# Editing an antibody against an HTH cro/C1-type domain protein

The target is a helix-turn-helix (HTH) cro/C1-type domain-containing protein from the Sinorhizobium/Ensifer group. Its site spans helices and loops, mixing hydrophobic side chains with polar groups.

Target sequence: MTPEEKRDLADALKKWRGSAPASAAANVLGIPRRTLEGIEQGRGFSYPVLLRHALKTMEPPHGNAS

Starting antibody Fv: VH: EVQLVESGGGLVKPGGSLRLSCAASGFTDNYYMMSWVRQTPEKRLEWVATILGAGVFKYFPDSVQGRFTISRDNAKNSLYLQMNSLRAEDTAVYYCARFSFSGTKVWPASWGQGTTVTVSS VL: DIVMTQTPLSLSVTPGQPASISCKSSQSLLDDDGDILLNWYLQKPGQSPQLLIYLASNRESGVPDRFSGSGSGTDFTLKISRVEAEDVGVYYCLQNRRTPPTFGGGTKVEIK

Structure prediction before any mutation:
């Protein structure tokens, strides 16, 4: 991934997650919290197209109820 | 320990259908990234499909696009591969594989024993 | 797609002697973080593939230290410092830098 692609993926994931806790969001996606945090920090992901599809089709968790 | 058990293989005529299953157990985390990988009679390994989380997937190679569907039953912790319009070139041992994570990097780390699909007249 | 080329196609080794397997990629497997997205697998006779090395040089848990991986960019090597009977099988490299992931054609290792 180019630096721009990594930044765009980070922004998409942050927007999808919104105010939900990182741990709950990671659990919905089926990835480790550290992986989610790394993606949001602009470190990219091995399967970015797959992740973008997940963000379009899955709902983020509502973290304020826990 | 992670255990993956494939089933559903068999002999089928061209144009037929099969549904493969992969029963997964033994992991204590909620990570879910898995693939179907096939090994041809010539011993080449080929990626078939990958799934992330509850419902995201991608098919490889293009020759299976539109014919194969990957799905997951979260309650049963099972992965499926529905194979339609089967061709002789789909003859292979089909493995399910589970990915390991390190930071943002992922790779297949655990493999099942495989299930054999033979497509022949 | 990234083409992975393994050499040799087969290797016959006297027990206790070293072995070396080459894998070459058609594109760089080095990412911007400095990680090399290449894995090595062994398929023993009658078994499924098992992970030996991830990220080019890291041994998977339980893999003996006689196995080592190295390389850069497009050229990668798996070394077995002293081949044992249990090391017989087909070795595959896998790139995970670009979709679809692709395997090398395999290297068969035998004891002579």
């Amino acid at each position: 991934m180019t630096p721009e692609e990594k930044r765009d993926l980070a922004d998409a994931l942050k927007k999808w997650r919104g105010s939900a806790p990182a741990s709950a969001a990671a659990n919905v996606l089926g990835i480790p919290r550290r992986t989610l945090e790394g993606i949001e920090q602009g470190r990219g992901f091995s399967y970015p197209v797959l992740l973008r599809h997940a963000l379009k089709t899955m709902e983020p968790p509502h973290g304020n109820a826990s | 320990e992670v255990q993956l058990v494939e089933s559903g293989g068999g002999l089928v005529k061209p144009g037929g259908s099969l549904r493969l299953s992969c029963a997964a157990s033994g992991f204590t985390d909620n990570y879910y990234m898995m693939s179907w990988v096939r090994q041809t009679p010539e011993k080449r390994l080929e990626w078939v499909a990958t799934i992330l989380g509850a419902g995201v997937f991608k098919y490889f190679p293009d020759s299976v696009q539109g014919r194969f569907t990957i799905s997951r039953d979260n309650a049963k912790n099972s992965l499926y591969l529905q194979m339609n319009s089967l061709r002789a070139e789909d003859t292979a041992v089909y493995y399910c594989a589970r990915f390991s994570f390190s930071g943002t990097k992922v790779w297949p780390a655990s493999w099942g024993q495989g299930t054999t699909v033979t497509v022949s007249s | 797609d990234i083409v992975m080329t393994q050499t040799p196609l087969s290797l016959s080794v006297t027990p206790g002697q070293p072995a070396s397997i080459s894998c070459k990629s058609s594109q760089s497997l080095l990412d911007d973080d400095g990680d090399i997205l290449l894995n090595w697998y062994l398929q023993k006779p009658g078994q499924s593939p098992q992970l030996l090395i991830y990220l080019a040089s890291n041994r998977e848990s339980g893999v003996p230290d006689r196995f080592s991986g190295s390389g850069s960019g497009t050229d990668f090597t798996l070394k077995i410092s002293r081949v044992e009977a249990e090391d017989v099988g087909v070795y595959y490299c896998l790139q995970n830098r670009r979709t679809p992931p692709t395997f090398g054609g395999g290297t068969k290792v035998e004891i002579k």

Antibody residues carry HC (heavy chain) or LC (light chain), unmarked residues are the target's, and numbering is sequential along each chain. All structures and effects on binding here are computed predictions, not laboratory measurements. Each trial modifies the best design so far, called the reference.

## Trial 1: HC Lys58Thr, LC Thr99Glu

Threonine goes in place of HC Lys58, which grazes Val49 and Leu50, and glutamate in place of LC Thr99, which grazes Tyr47. Once both are in, predicted affinity is much higher, and this becomes the reference.

LC Glu99 rests against Tyr47 and Val49 and hydrogen-bonds to the backbone of Val49 and Leu50, while LC Asp31 gains a salt bridge to Lys6. A carboxylate suits exposed backbone amides, which may explain the gain, though neither swap is tested alone.

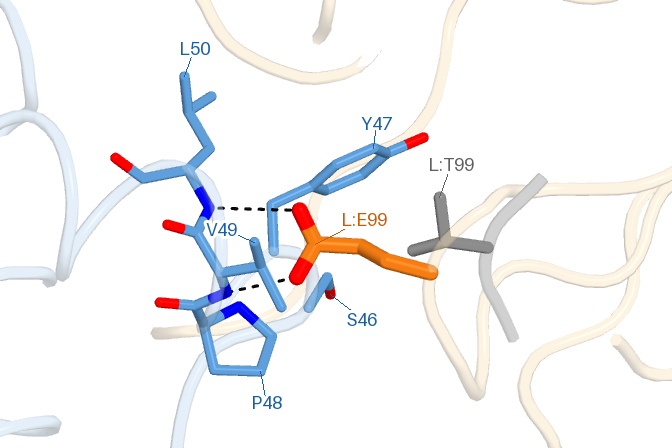
LC Thr99Glu beside Tyr47, Val49 and Leu50, with the old side chain gray, the new orange and target residues blue. The close-ups each come from a single predicted structure, whose polar contacts are dashed; some don't hold up in repeat predictions, and the text doesn't count them.

## Trial 2: HC Thr50Phe, HC Leu52Glu, HC Lys105Tyr, LC Glu99Tyr

Phenylalanine replaces HC Thr50 and glutamate HC Leu52, both Leu50 contacts. Tyrosines replace HC Lys105, which brushes Ser46, and the backbone-bonding LC Glu99. Given these swaps, the model expects greatly diminished binding, so the reference stays.

No reliable pose emerges. Charge beside hydrophobic Leu50, crowding and lost hydrogen bonds are all possible causes.

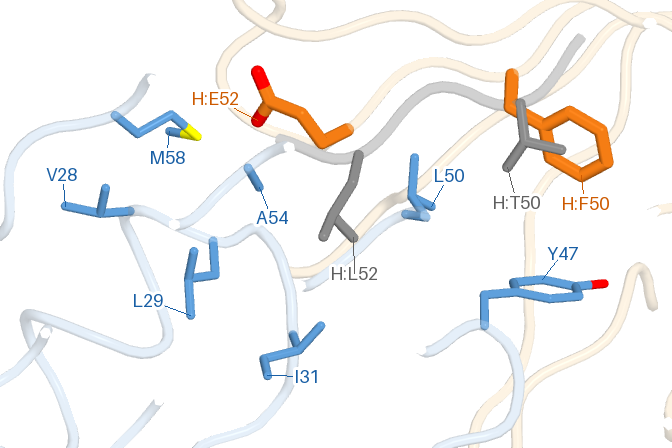
HC Leu52Glu and HC Thr50Phe near Ile31, Tyr47 and Leu50.

## Trial 3: HC Val106Ala

Alanine goes in place of HC Val106, which touches Tyr47 and bonds to Ser46 through its backbone. Relative to the reference, the modelled interaction is stronger, and the swap is kept.

The Ser46 bond survives, but HC Ala106 and LC Asn96 both lose contact with Tyr47. Those losses do not explain a gain; perhaps a smaller side chain lets the loop settle more easily.

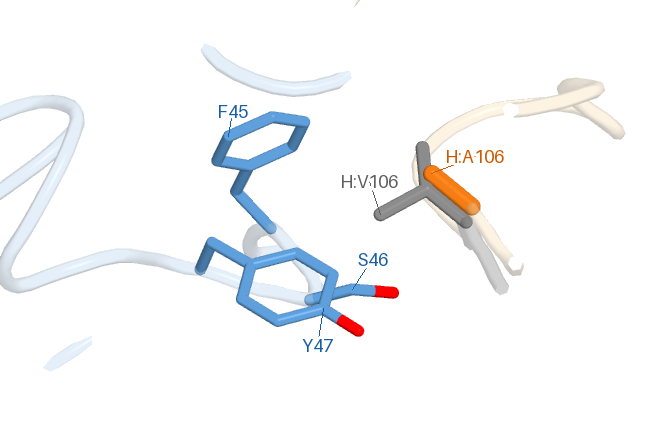
HC Val106Ala beside Phe45, Ser46 and Tyr47.

## Trial 4: HC Leu52Ile

Isoleucine goes in place of HC Leu52, which lies against Leu50 and Leu51. This seems to leave predicted affinity about where it was, and the reference stands.

HC Ile52 touches Ile31 and Leu50, plausibly an even trade of hydrophobic contacts.

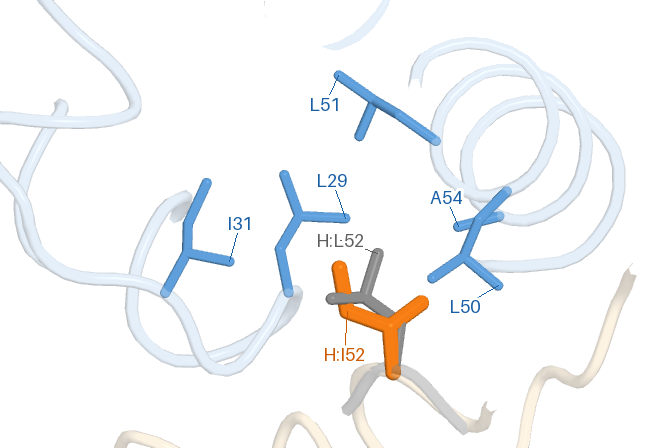
HC Leu52Ile among Ile31, Leu50 and Leu51.

## Trial 5: HC Ala106Leu, LC Asp31Thr

Leucine replaces HC Ala106, bonded to Ser46, and threonine replaces LC Asp31, salt-bridged to Lys6. This variant's computed affinity is far below the reference's, and it is dropped.

HC Leu106 presses against Phe45, Ser46 and Tyr47, HC Thr104 loses its Ser46 hydrogen bonds, and LC Thr31 makes no lasting contact. Bulk may displace the loop, but the missing salt bridge could matter too.

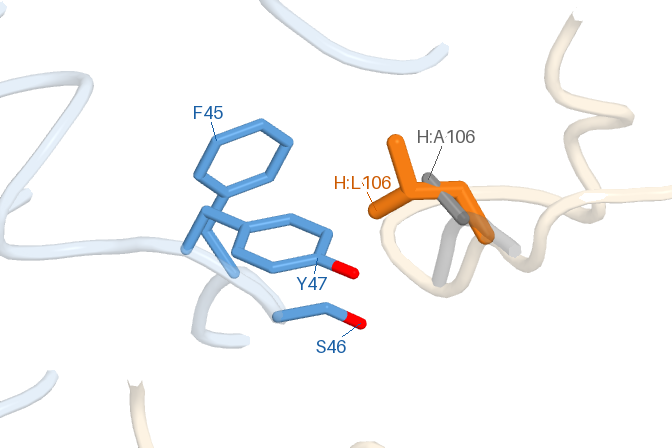
HC Ala106Leu beside Phe45, Ser46 and Tyr47.

## Trial 6: LC Asp32Ser

Serine goes in place of LC Asp32, another salt-bridge partner of Lys6. With serine in, expected affinity is essentially unchanged, so the reference stays.

LC Ser32 hydrogen-bonds to Lys6, and HC Thr104 gains a bond to the Arg43 backbone. A neutral partner may suffice while LC Asp31 supplies the charge.

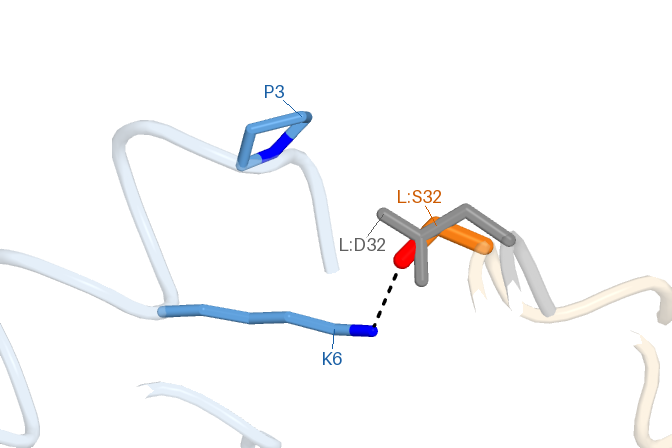
LC Asp32Ser near Pro3 and Lys6.

## Trial 7: HC Tyr31Asp, HC Gly103Tyr, LC Asp31Lys, LC Glu99Asp

Aspartate replaces HC Tyr31, which touches Gly30, and tyrosine replaces HC Gly103, whose backbone bonds to Thr35. Lysine replaces LC Asp31, opposite Lys6, and aspartate replaces LC Glu99, bonded to Val49 and Leu50. Given all four, the model expects much poorer binding, and none is kept.

The pose is uncertain. Repulsion from Lys6, crowding at Thr35 or a carboxylate with too little reach could each contribute.

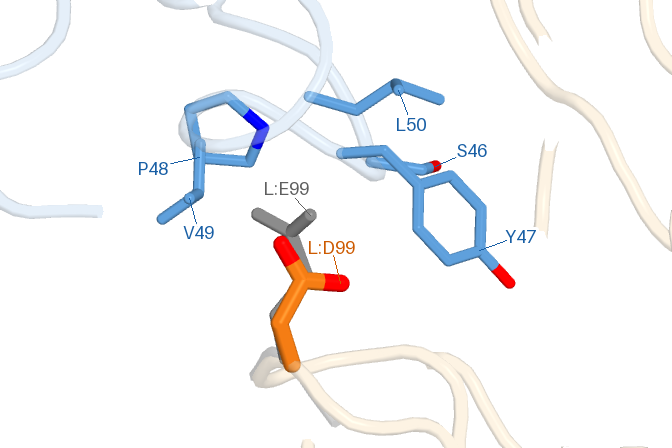
LC Glu99Asp overlaid on the reference's pose, near Tyr47, Val49 and Leu50.

## Trial 8: HC Leu52Ile, HC Trp107Phe

Isoleucine again replaces HC Leu52, beside Leu50 and Leu51, with phenylalanine in place of HC Trp107, which has no lasting target contact. The modelled interaction is about as strong as in the reference, which stays.

HC Ile52 reaches Ile31, Phe45 and Leu50, while HC Phe107 remains unengaged. Packing apparently shifts without net benefit.

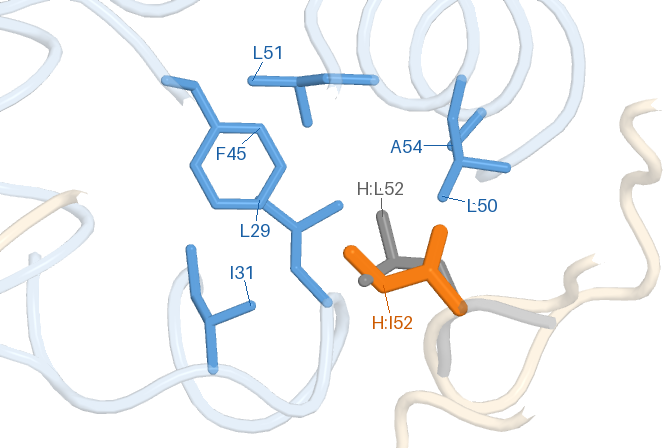
HC Leu52Ile among Ile31, Phe45 and Leu50.

## Trial 9: HC Leu52Ile, HC Phe57Glu, LC Asp32Ser, LC Leu37Asp

Isoleucine replaces HC Leu52, against Leu50 and Leu51, and serine replaces LC Asp32, paired with Lys6. Glutamate replaces HC Phe57, which skims Leu50 and His53, and aspartate replaces LC Leu37, which skims Ser46. Together they appear to raise predicted affinity, and all four enter the reference.

HC Ile52 touches Ile31 and Leu50, LC Ser32 bonds to Lys6, and the HC Glu57 backbone bonds to His53. LC Asp37 makes no stable contact. Since the isoleucine and serine are each neutral alone, the gain probably involves the new acidic residues or the combination.

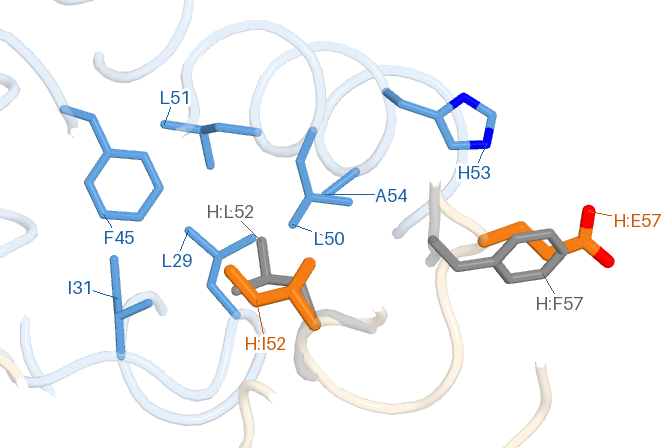
HC Leu52Ile and HC Phe57Glu near Ile31, Leu50 and His53.

## Trial 10: HC Phe101Met

Methionine goes in place of HC Phe101, which sits against Ile31 and Pro32. Computed affinity is lower than the reference's, so phenylalanine stays.

Methionine touches the same residues, but a flexible chain may cover them less well than a flat ring. Elsewhere, LC Arg97 approaches the like-charged Lys6, and HC Asn30 loses its bond to Asn27.

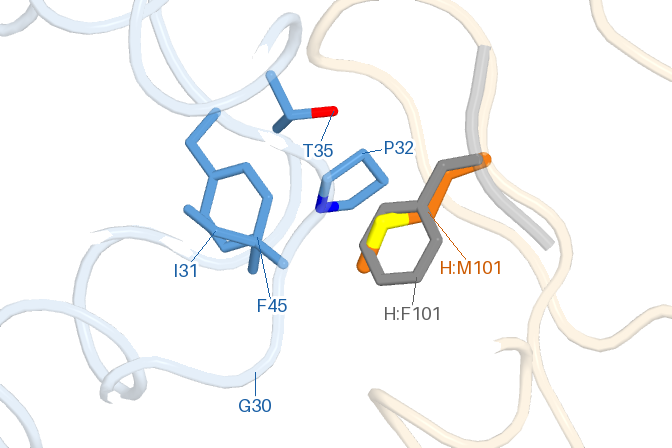
HC Phe101Met beside Ile31 and Pro32.

## Trial 11: HC Thr58Ile

Isoleucine goes in place of HC Thr58, which only brushes Leu50. Once it is in, predicted affinity is much the same, and the reference holds.

HC Ile58 merely grazes Leu50 and His53, probably too lightly for added hydrophobicity to help.

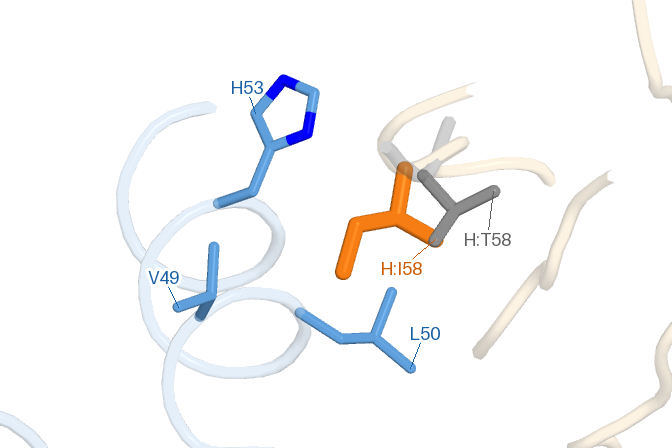
HC Thr58Ile near Val49, Leu50 and His53.

## Trial 12: HC Phe99His

Histidine goes in place of HC Phe99, a neighbor of Tyr47. Given this swap, the model expects roughly unaltered binding, and the reference stays.

Histidine also lies against Tyr47, suggesting that either flat ring serves.

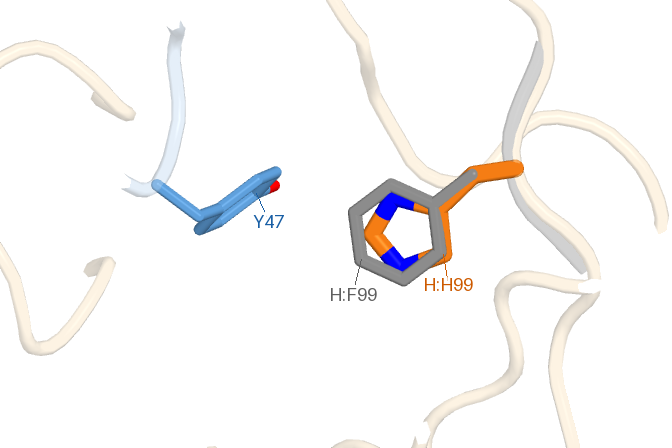
HC Phe99His beside Tyr47.

## Trial 13: LC Arg98Lys

Lysine goes in place of LC Arg98, which lacks a stable target contact. The modelled interaction is neither clearly stronger nor weaker, so arginine remains.

Lysine keeps the charge and likewise stays unengaged, presumably leaving the interface undisturbed.

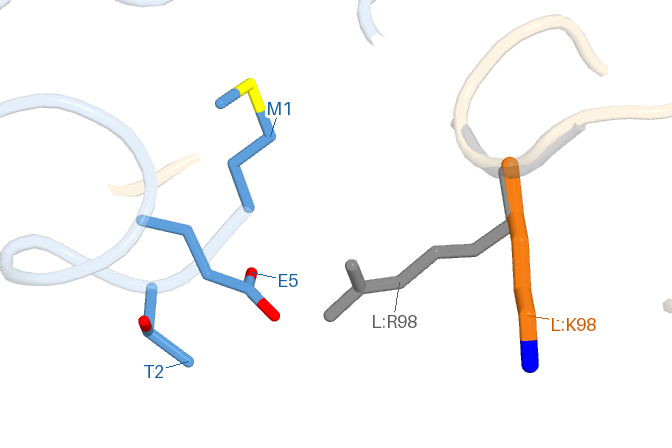
LC Arg98Lys with Met1, Thr2 and Glu5.

## Trial 14: HC Asn30Ala

Alanine goes in place of HC Asn30, which hydrogen-bonds to Asn27. Predicted affinity seems to stay where it was, and the reference is retained.

Alanine just brushes Asn27 and Gly30. The lost bond may be worth little, or be offset by contacts gained elsewhere with Phe45, Ser46 and Tyr47.

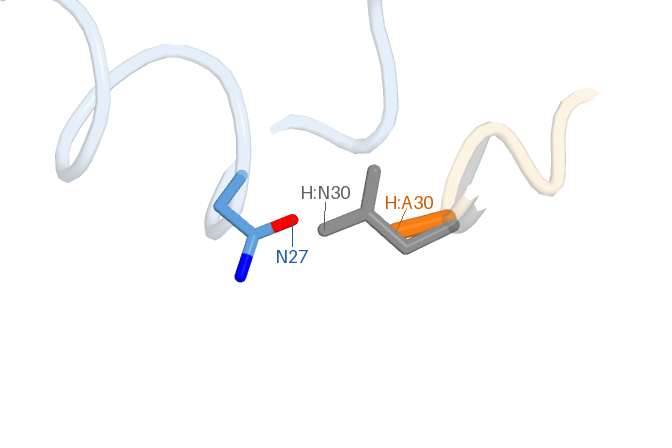
HC Asn30Ala beside Asn27.

## Trial 15: HC Ser102Asp, HC Trp107Phe

Aspartate replaces HC Ser102 and phenylalanine HC Trp107, neither a steady target contact. This variant's computed affinity is similar to that of the reference, which stands.

Neither new residue engages the target, which likely explains the tolerance.

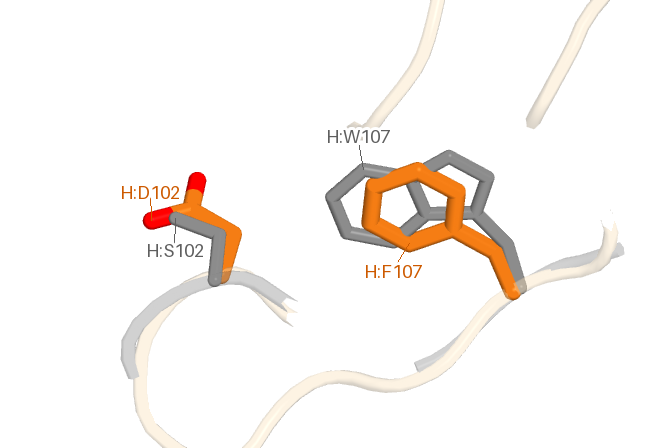
HC Ser102Asp and HC Trp107Phe, with no target residue near enough to draw.

## The resulting design

The overall best comes from trial 9, carries the swaps of trials 1 and 3 as well, and is predicted to bind far better than the start.

Final sequence: VH: EVQLVESGGGLVKPGGSLRLSCAASGFTDNYYMMSWVRQTPEKRLEWVATIIGAGVETYFPDSVQGRFTISRDNAKNSLYLQMNSLRAEDTAVYYCARFSFSGTKAWPASWGQGTTVTVSS VL: DIVMTQTPLSLSVTPGQPASISCKSSQSLLDSDGDIDLNWYLQKPGQSPQLLIYLASNRESGVPDRFSGSGSGTDFTLKISRVEAEDVGVYYCLQNRREPPTFGGGTKVEIK

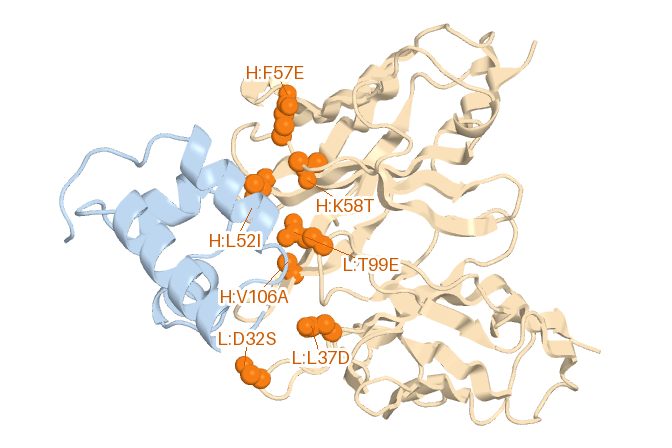
The final complex, with the target pale blue, the antibody pale orange and changed side chains as orange spheres.

## What this target wants

The predictions favor surrounding Tyr47 with HC Met33, LC Asn96, LC Pro101 and a ring at HC 99, while LC Glu99 reaches the backbone of Val49 and Leu50. They favor leucine or isoleucine at HC 52 against Leu50, and phenylalanine over methionine at HC 101 against Ile31 and Pro32. Compact HC Gly103, HC Thr104 and HC Ala106 supply hydrogen bonds to Thr35, Gly44 and Ser46. Lys6 pairs with LC Asp31, supported by serine or aspartate at LC 32.

The changes to avoid appear to be bulk at HC 50, 103 or 106, charge at HC 52, and replacing LC Asp31 or LC Glu99. These cautions are tentative, because each comes from swaps made in combination.